Client: A lone phenylalanine is the only aromatic residue at this site on the SWIRM domain of yeast SWI3, a subunit of the SWI/SNF complex. How does the nanobody meet it?

Target: IVIPSYSKWFNLEKIHSIEVQSLPEFFTNRIPSKTPEVYMRYRNFMVNSYRLNPNEYFSVTTARRNVSGDAAALFRLHKFLTKWGLINYQVDSKLLPK

Starting nanobody: QVQLQESGGGLVQAGGSLRLSCTTSGRTSSIAVVSWFRQAPGEEREFVGAILKSSGYTDYADSVKGRFTISRDNAKNTFYLQMNSLKTEDTAVYYCAAIALSPGNGYKPSTYWGQGTQVTVSS

This is the structural model for those sequences.
Amino acid sequence: IVIPSYSKWFNLEKIHSIEVQSLPEFFTNRIPSKTPEVYMRYRNFMVNSYRLNPNEYFSVTTARRNVSGDAAALFRLHKFLTKWGLINYQVDSKLLPK
Amino acid sequence: QVQLQESGGGLVQAGGSLRLSCTTSGRTSSIAVVSWFRQAPGEEREFVGAILKSSGYTDYADSVKGRFTISRDNAKNTFYLQMNSLKTEDTAVYYCAAIALSPGNGYKPSTYWGQGTQVTVSS
């Protein structure tokens, strides 16, 4: 699996301060269904699912079919992981869905 | 493995101000977020606000936005809730809570609660 050098901080078994700062909604206890445990479950599902087929685009639609939760939160998580190259980094731009 | 103790509660007249402290001890390096909650008699516990320990990012319930401010002193392991322009509906027991993330064992979050401090706002 290829990840960018700027994402070497990432660890499937840990939560880094970058994650807390970027997605604070899972870490403030403001909403009972948005917890660090829920975050880790969603994050690891997306990363692991992408890594099974790293040349295929992993979409937020695929995530929503497989985890229940706030659709907007899943969208923000997908965007965060894509930005850091933790998902979709190896996908050819010609294979991106419309 | 984290203990929290609130202090600074008391009686204050409407329009007044009060500062609560949440002193943390134990494995304080594992604390990622401190949140404040309040509970009036017969009501469910209500989120007041939160602060991220490392960045200082804050979030507030709409009912207190502009009147309450959360801050931290990481050297003293203490978090503050500054309450201004107090109203009688702010009367409640105030709790602080911490979410701790163990640096050695990854993601397993734990939430720790203080004992609470009474705030009473009189008209």
């Amino acid at each position: 699996i290829v990840i960018p050098s700027y994402s070497k901080w990432f660890n499937l078994e840990k939560i880094h301060s970058i994650e807390v700062q970027s997605l604070p909604e899972f870490f403030t206890n403001r909403i009972p269904s948005k917890t660090p445990e829920v975050y880790m479950r969603y994050r690891n599902f997306m990363v692991n699912s992408y890594r099974l087929n790293p040349n295929e685009y992993f979409s937020v639609t695929t995530a929503r079919r497989n985890v229940s939760g706030d659709a907007a939160a899943l969208f923000r998580l997908h965007k965060f992981l894509t930005k850091w190259g933790l998902i979709n980094y190896q996908v050819d731009s010609k294979l991106l869905p419309k | 493995q984290v203990q929290l103790q609130e202090s600074g509660g008391g009686l204050v007249q409407a329009g007044g101000s009060l500062r609560l402290s949440c002193t943390t001890s134990g494995r304080t390096s594992s604390i990622a977020v401190v949140s404040w909650f309040r509970q009036a008699p017969g009501e469910e516990r209500e989120f007041v606000g939160a602060i991220l320990k490392s960045s200082g990012y804050t979030d507030y319930a709409d009912s207190v936005k502009g009147r309450f401010t959360i801050s931290r002193d990481n050297a003293k392991n203490t978090f503050y809730l500054q309450m201004n322009s107090l109203k009688t509906e702010d009367t409640a027991v105030y709790y602080c809570a911490a979410i701790a993330l163990s640096p050695g064992n990854g993601y397993k979050p734990s939430t720790y609660w203080g004992q609470g401090t009474q705030v009473t706002v009189s008209s």

Consultant: Structures and outcomes here are computed, with binding judged from a model's assessment of the interface rather than measured. Numbering runs sequentially along each chain, not by an antibody scheme. Binder Val33 and Ile99 rest against that phenylalanine, target Phe27. In the target loop just beyond it, the backbone of Thr28 hydrogen-bonds to binder Ser35, and Arg30 forms a salt bridge with binder Asp59. CDR2 covers the target's helical Val20, Gln21 and Pro24, while CDR3 reaches its Glu13, Ile15 and Pro36.

Client: Taking the best design so far as the reference, what do Ala32→Val and Ile99→Thr do?

Consultant: The modelled interface improves, and both mutations are kept. In CDR1, Val32 reaches target Val20, where alanine has no stable contact. In CDR3, Ile99 lies against target Phe27, Asn29 and Pro36, whereas threonine hydrogen-bonds to Asn29 and the Phe27 backbone. Either the added nonpolar contact or the better polar match could be responsible.

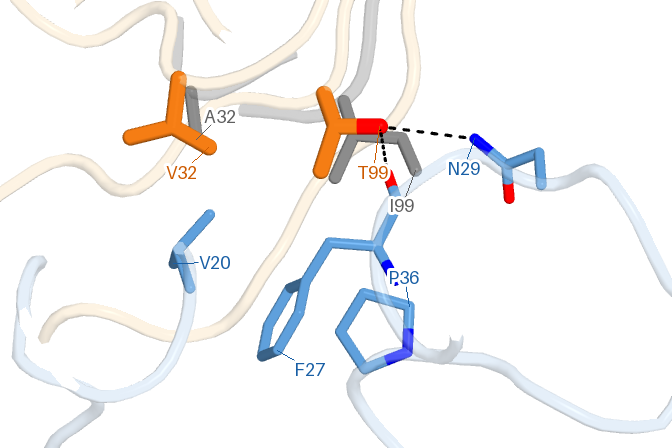
Ile99→Thr and Ala32→Val near target Val20, Phe27, Asn29 and Pro36, with old side chains gray, new ones orange and target residues blue. Each close-up shows one of several predicted models, with close polar atoms joined by dashes; only those that persist from model to model count as bonds in the text.

Client: What about Val33→Phe, Ser35→Tyr and Pro109→Lys?

Consultant: Predicted binding is greatly reduced. In the reference, Val33 touches target Phe27 and Thr28, Ser35 bonds to the Thr28 backbone, and Pro109 meets target Pro36. The variant cannot be placed reliably, so its contacts are unknown. Two new rings may overcrowd CDR1.

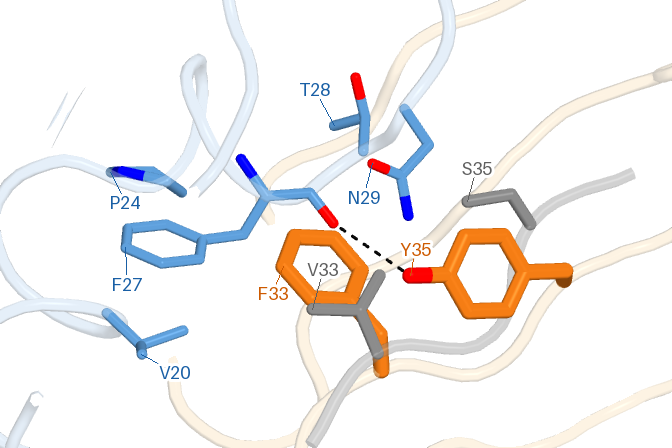
Val33→Phe and Ser35→Tyr beside target Phe27, Thr28 and Asn29.

Client: And Ser35→His, Leu52→Tyr and Asp59→Gln?

Consultant: The calculation strongly disfavors them, again without a dependable binding geometry. The mutations put at risk the serine's bond to target Thr28, the leucine's fit against target Val20, Gln21 and Pro24, and the aspartate's charge pairing with target Arg30. Their effects cannot be separated.

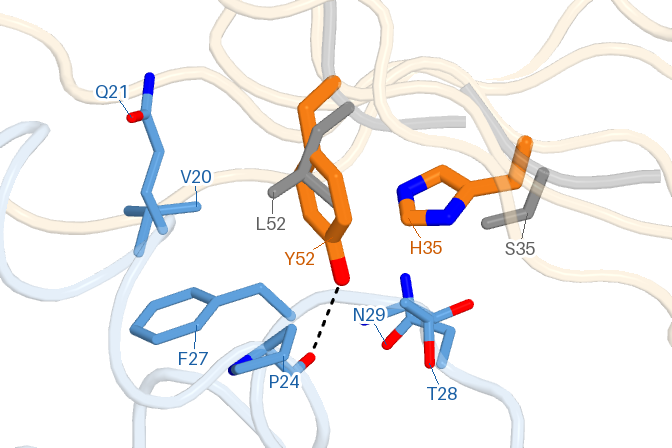
Leu52→Tyr and Ser35→His with target Val20, Gln21, Pro24 and Thr28.

Client: How does Pro109→Ala fare alone?

Consultant: It is predicted to improve binding and joins the reference. Alanine keeps proline's contact with target Pro36, while nearby binder Tyr107 gains contact with target Met40 and a backbone-to-backbone hydrogen bond with target Glu13. Removing proline's rigid ring may let CDR3 settle more comfortably.

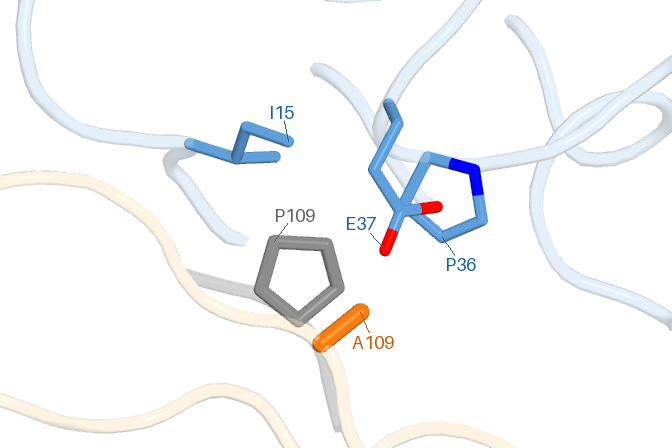
Pro109→Ala near target Ile15, Pro36 and Glu37.

Client: What follows from Pro103→Tyr, Tyr107→Phe and Thr111→Val in CDR3?

Consultant: The modelled interface improves greatly, and all three carry forward. Pro103 has no lasting partner, but tyrosine lies along target Glu13 and Lys14 and hydrogen-bonds to the Ile15 backbone. Phe107 gives up target Glu13 and Lys14, keeps Ile15, Pro36 and Met40, and adds Glu37. That largely nonpolar patch plausibly suits a ring without a hydroxyl. Binder Ala109 also gains a backbone bond to target Glu37, while position 111 only grazes target Asn29 either way. The credit belongs to the set.

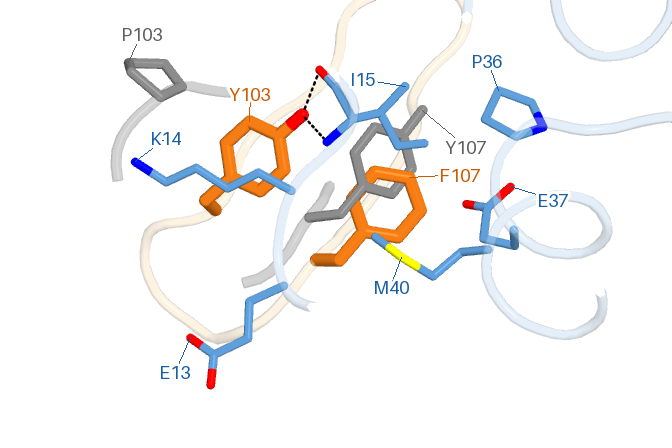
Tyr107→Phe and Pro103→Tyr with target Glu13, Lys14, Ile15, Pro36 and Met40.

Client: What happens with Ser35→Gln and Val111→Ser?

Consultant: Predicted binding is essentially unchanged, so the reference stays. Gln35 trades the bond to target Thr28 for contact with Asn29, and Ser111 loses valine's faint touch there. Binder Thr99 loses its bond to Asn29, but binder Asp62 gains a salt bridge to target Arg30, which may compensate.

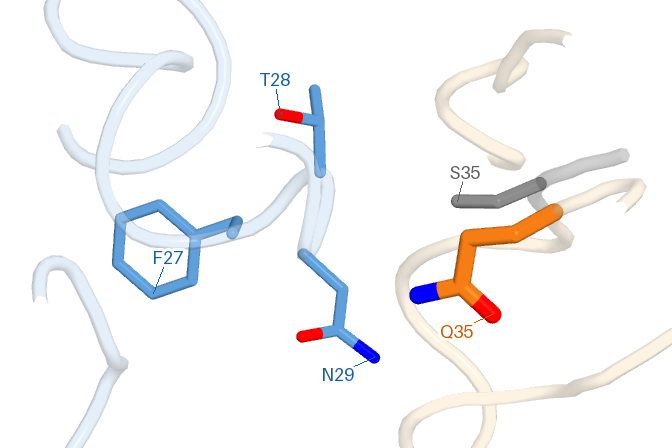
Ser35→Gln beside target Phe27, Thr28 and Asn29.

Client: And Tyr103→Gln by itself?

Consultant: The calculation has no clear preference, and Tyr103 remains. Glutamine touches target Lys14 and Ile15 instead of Glu13 and Lys14, and preserves the hydrogen bond to the Ile15 backbone. This suggests that reaching the backbone with a polar group matters more than having a ring.

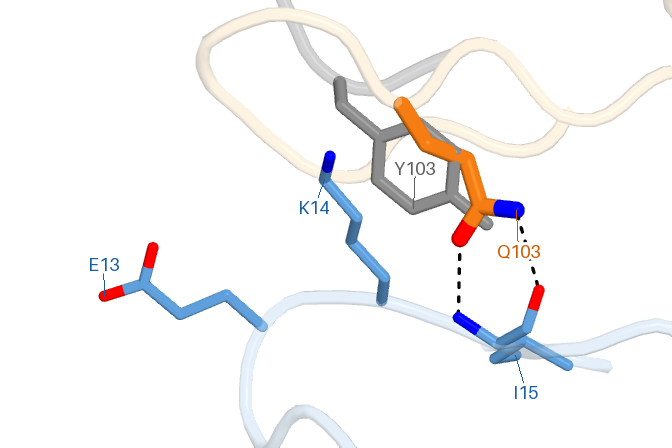
Tyr103→Gln near target Glu13, Lys14 and Ile15.

Client: Suppose Ser35→Gln comes with Ser55→His and Val111→Thr?

Consultant: The modelled interface deteriorates. Gln35 again exchanges target Thr28 for Asn29, His55 touches target Gln21 as serine does, and Thr111 hydrogen-bonds to Asn29. Binder Leu52 loses target Gln21 and Pro24, and binder Lys65 approaches the likewise positive target Arg30. Since Gln35 is tolerated in the earlier trial, its new companions or the combination may be the cause.

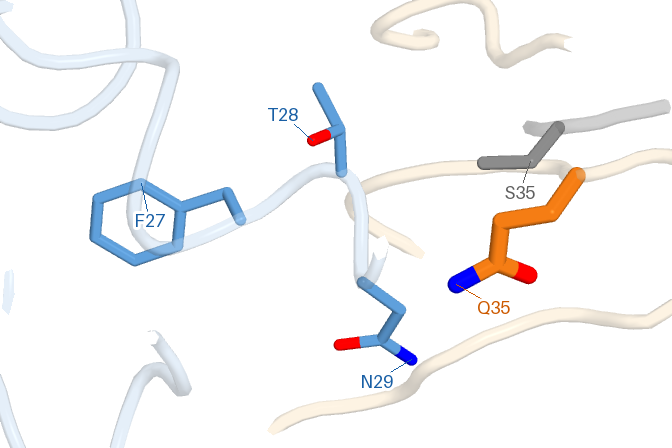
Ser35→Gln with target Phe27, Thr28 and Asn29.

Client: How about Tyr103→Val and Phe107→Asp?

Consultant: This pair is predicted to impair binding. Valine, short and nonpolar, loses the tyrosine's contacts, including the bond to target Ile15. Asp107 still touches target Met40 but leaves Ile15, Pro36 and Glu37, and brings its negative charge near target Glu13. Lost packing and repulsion probably both contribute.

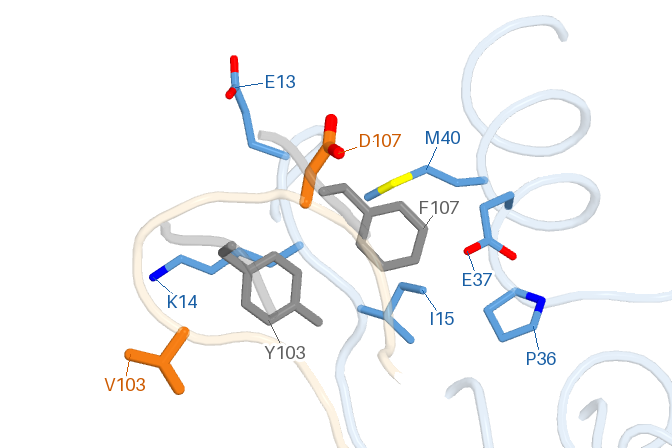
Phe107→Asp and Tyr103→Val near target Glu13, Ile15, Pro36 and Met40.

Client: What do Leu52→Trp, Tyr57→Ile and Thr99→Val give?

Consultant: They are disfavored by the calculation. Trp52 keeps leucine's partners, adds target Thr28 and bonds to the backbone of target Val20. However, Ile57 loses the tyrosine's contact with target Pro24, and Val99 lacks the hydroxyl to bond with target Asn29. The salt bridge from binder Asp59 to target Arg30 also disappears. Those losses seem to outweigh whatever tryptophan offers.

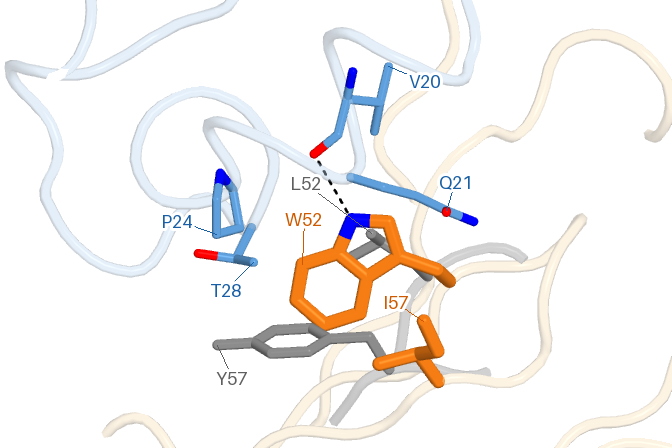
Leu52→Trp and Tyr57→Ile with target Val20, Gln21, Pro24 and Thr28.

Client: What is the effect of Ser54→Arg in CDR2?

Consultant: Predicted binding stays about level, and the reference holds. Serine's hydrogen bond to target Gln21 goes, and arginine only brushes target Ser17 and Gln21. That bond may be dispensable, or offset by a new salt bridge between binder Asp62 and target Arg30.

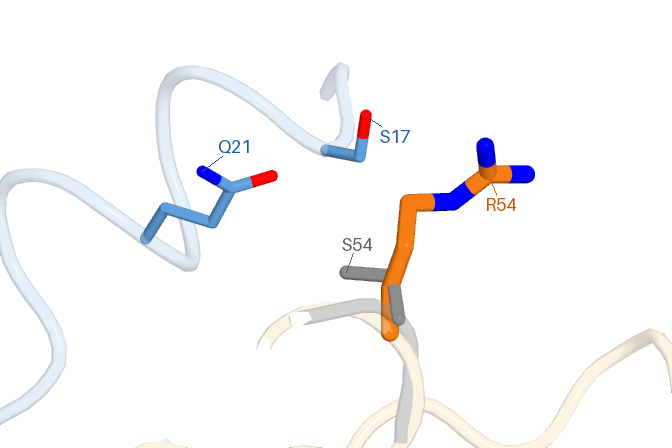
Ser54→Arg beside target Ser17 and Gln21.

Client: And Ser35→Leu with Ala109→Val?

Consultant: The modelled interface deteriorates sharply. Leu35 touches target Thr28 and Asn29 but cannot supply serine's hydrogen bond. Val109 sits against target Pro36 and Glu37 without alanine's backbone bond to the latter, and binder Val33 loses target Phe27. Added bulk at either position may push the surfaces out of alignment.

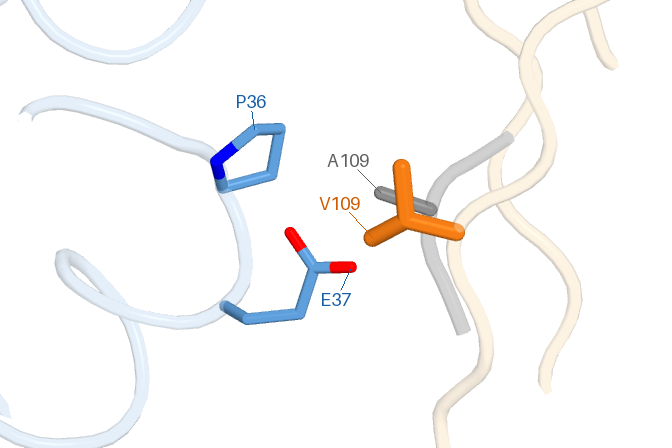
Ala109→Val near target Pro36 and Glu37.

Client: Where do Ser54→Lys, Ser55→Gly and Ser102→Glu lead?

Consultant: They are slightly favored by the calculation and form the new reference. Lys54 leans on target Ser17 instead of bonding to Gln21, and Gly55 retains only a trace of serine's contact with Gln21. Position 102 in CDR3 has no consistent partner before or after. Binder Val32 regains target Val20 as other contacts lapse, so the contacts do not clearly explain this small gain.

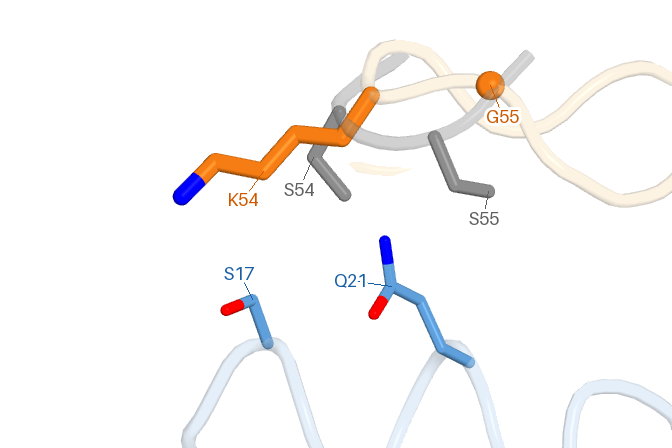
Ser54→Lys and Ser55→Gly with target Ser17 and Gln21.

Client: What of Gly55→Asn, Phe107→Tyr and Val111→Thr?

Consultant: Predicted binding is reduced. Asn55 makes fuller contact with target Gln21, and Thr111, like valine, skims target Asn29. Tyr107 keeps target Ile15 and Met40 but loses Pro36 and Glu37, which also part from binder Leu101 and Ala109 respectively. The hydroxyl may unsettle this patch, although no trial isolates it.

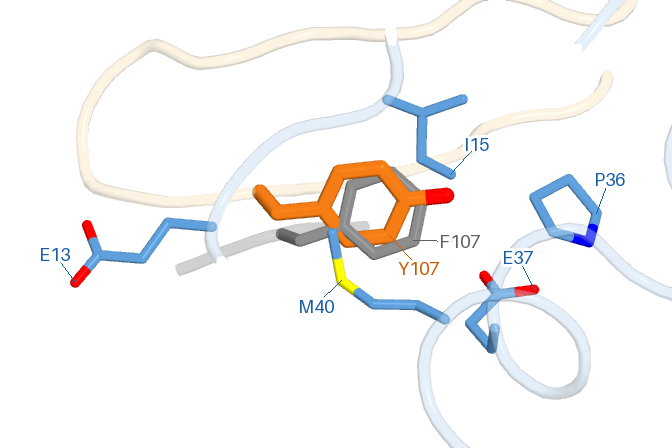
Phe107→Tyr near target Ile15, Pro36, Glu37 and Met40.

Client: How does Asn105→Arg compare?

Consultant: It leaves predicted binding much the same and is not kept. Neither side chain at this CDR3 position engages the target steadily, which probably explains the indifference.

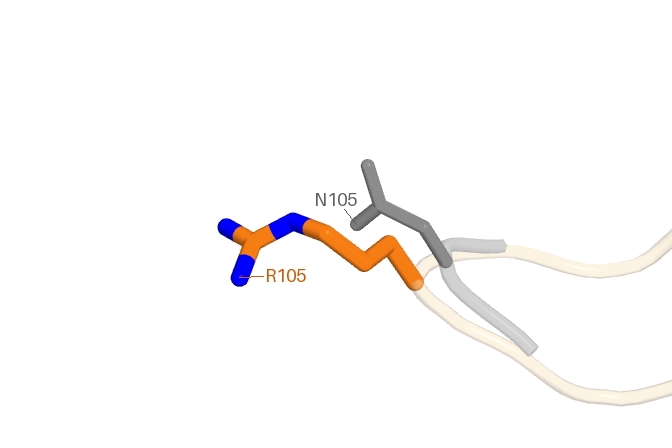
Asn105→Arg, with no target residue close enough to be drawn.

Client: Which design ranks best overall?

Consultant: The one carrying Ala32→Val, Ser54→Lys, Ser55→Gly, Ile99→Thr, Ser102→Glu, Pro103→Tyr, Tyr107→Phe, Pro109→Ala and Thr111→Val. Its predicted binding is greatly improved over the start, and its interface is modelled with confidence.

Its sequence: QVQLQESGGGLVQAGGSLRLSCTTSGRTSSIVVVSWFRQAPGEEREFVGAILKKGGYTDYADSVKGRFTISRDNAKNTFYLQMNSLKTEDTAVYYCAATALEYGNGFKASVYWGQGTQVTVSS

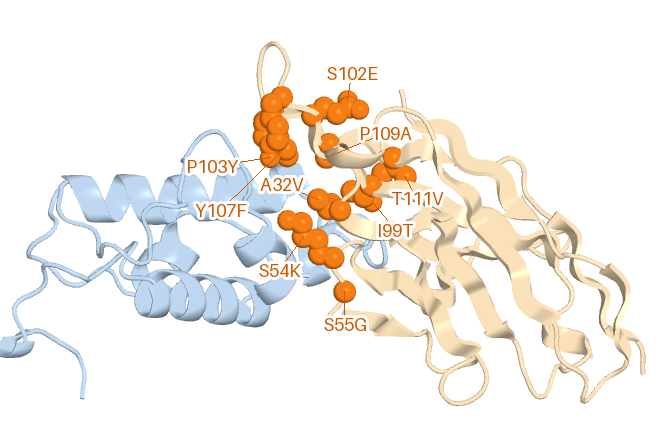
The whole final complex, with the target pale blue, the binder pale orange and side chains that differ from the start as orange spheres.

Client: So what does this target want from a binder?

Consultant: Around target Phe27, Thr28 and Asn29, the predictions favor compact binder residues: valine at 33 for packing, and serine at 35 and threonine at 99 for hydrogen bonds. Binder Val32, Leu52 and Tyr57 supply nonpolar cover for target Val20 and Pro24. Framework Phe37 meets target Asn29, while binder Phe47 and acidic Asp59 hold target Arg30.

In CDR3, they favor phenylalanine at 107, alongside Leu101, against the target's Ile15, Pro36 and Met40 patch. Position 109 does best with alanine, and 103 with a long hydrogen-bonding side chain, either tyrosine or glutamine. Positions 54 and 105 appear tolerant.

The calculation disfavors variants with rings at 33 or 35, leucine at 35, large aromatics at 52, valine at 99 or 103, an acid at 107, or valine or lysine at 109. Each of those warnings comes from combined mutations, so they are best treated as likely risks.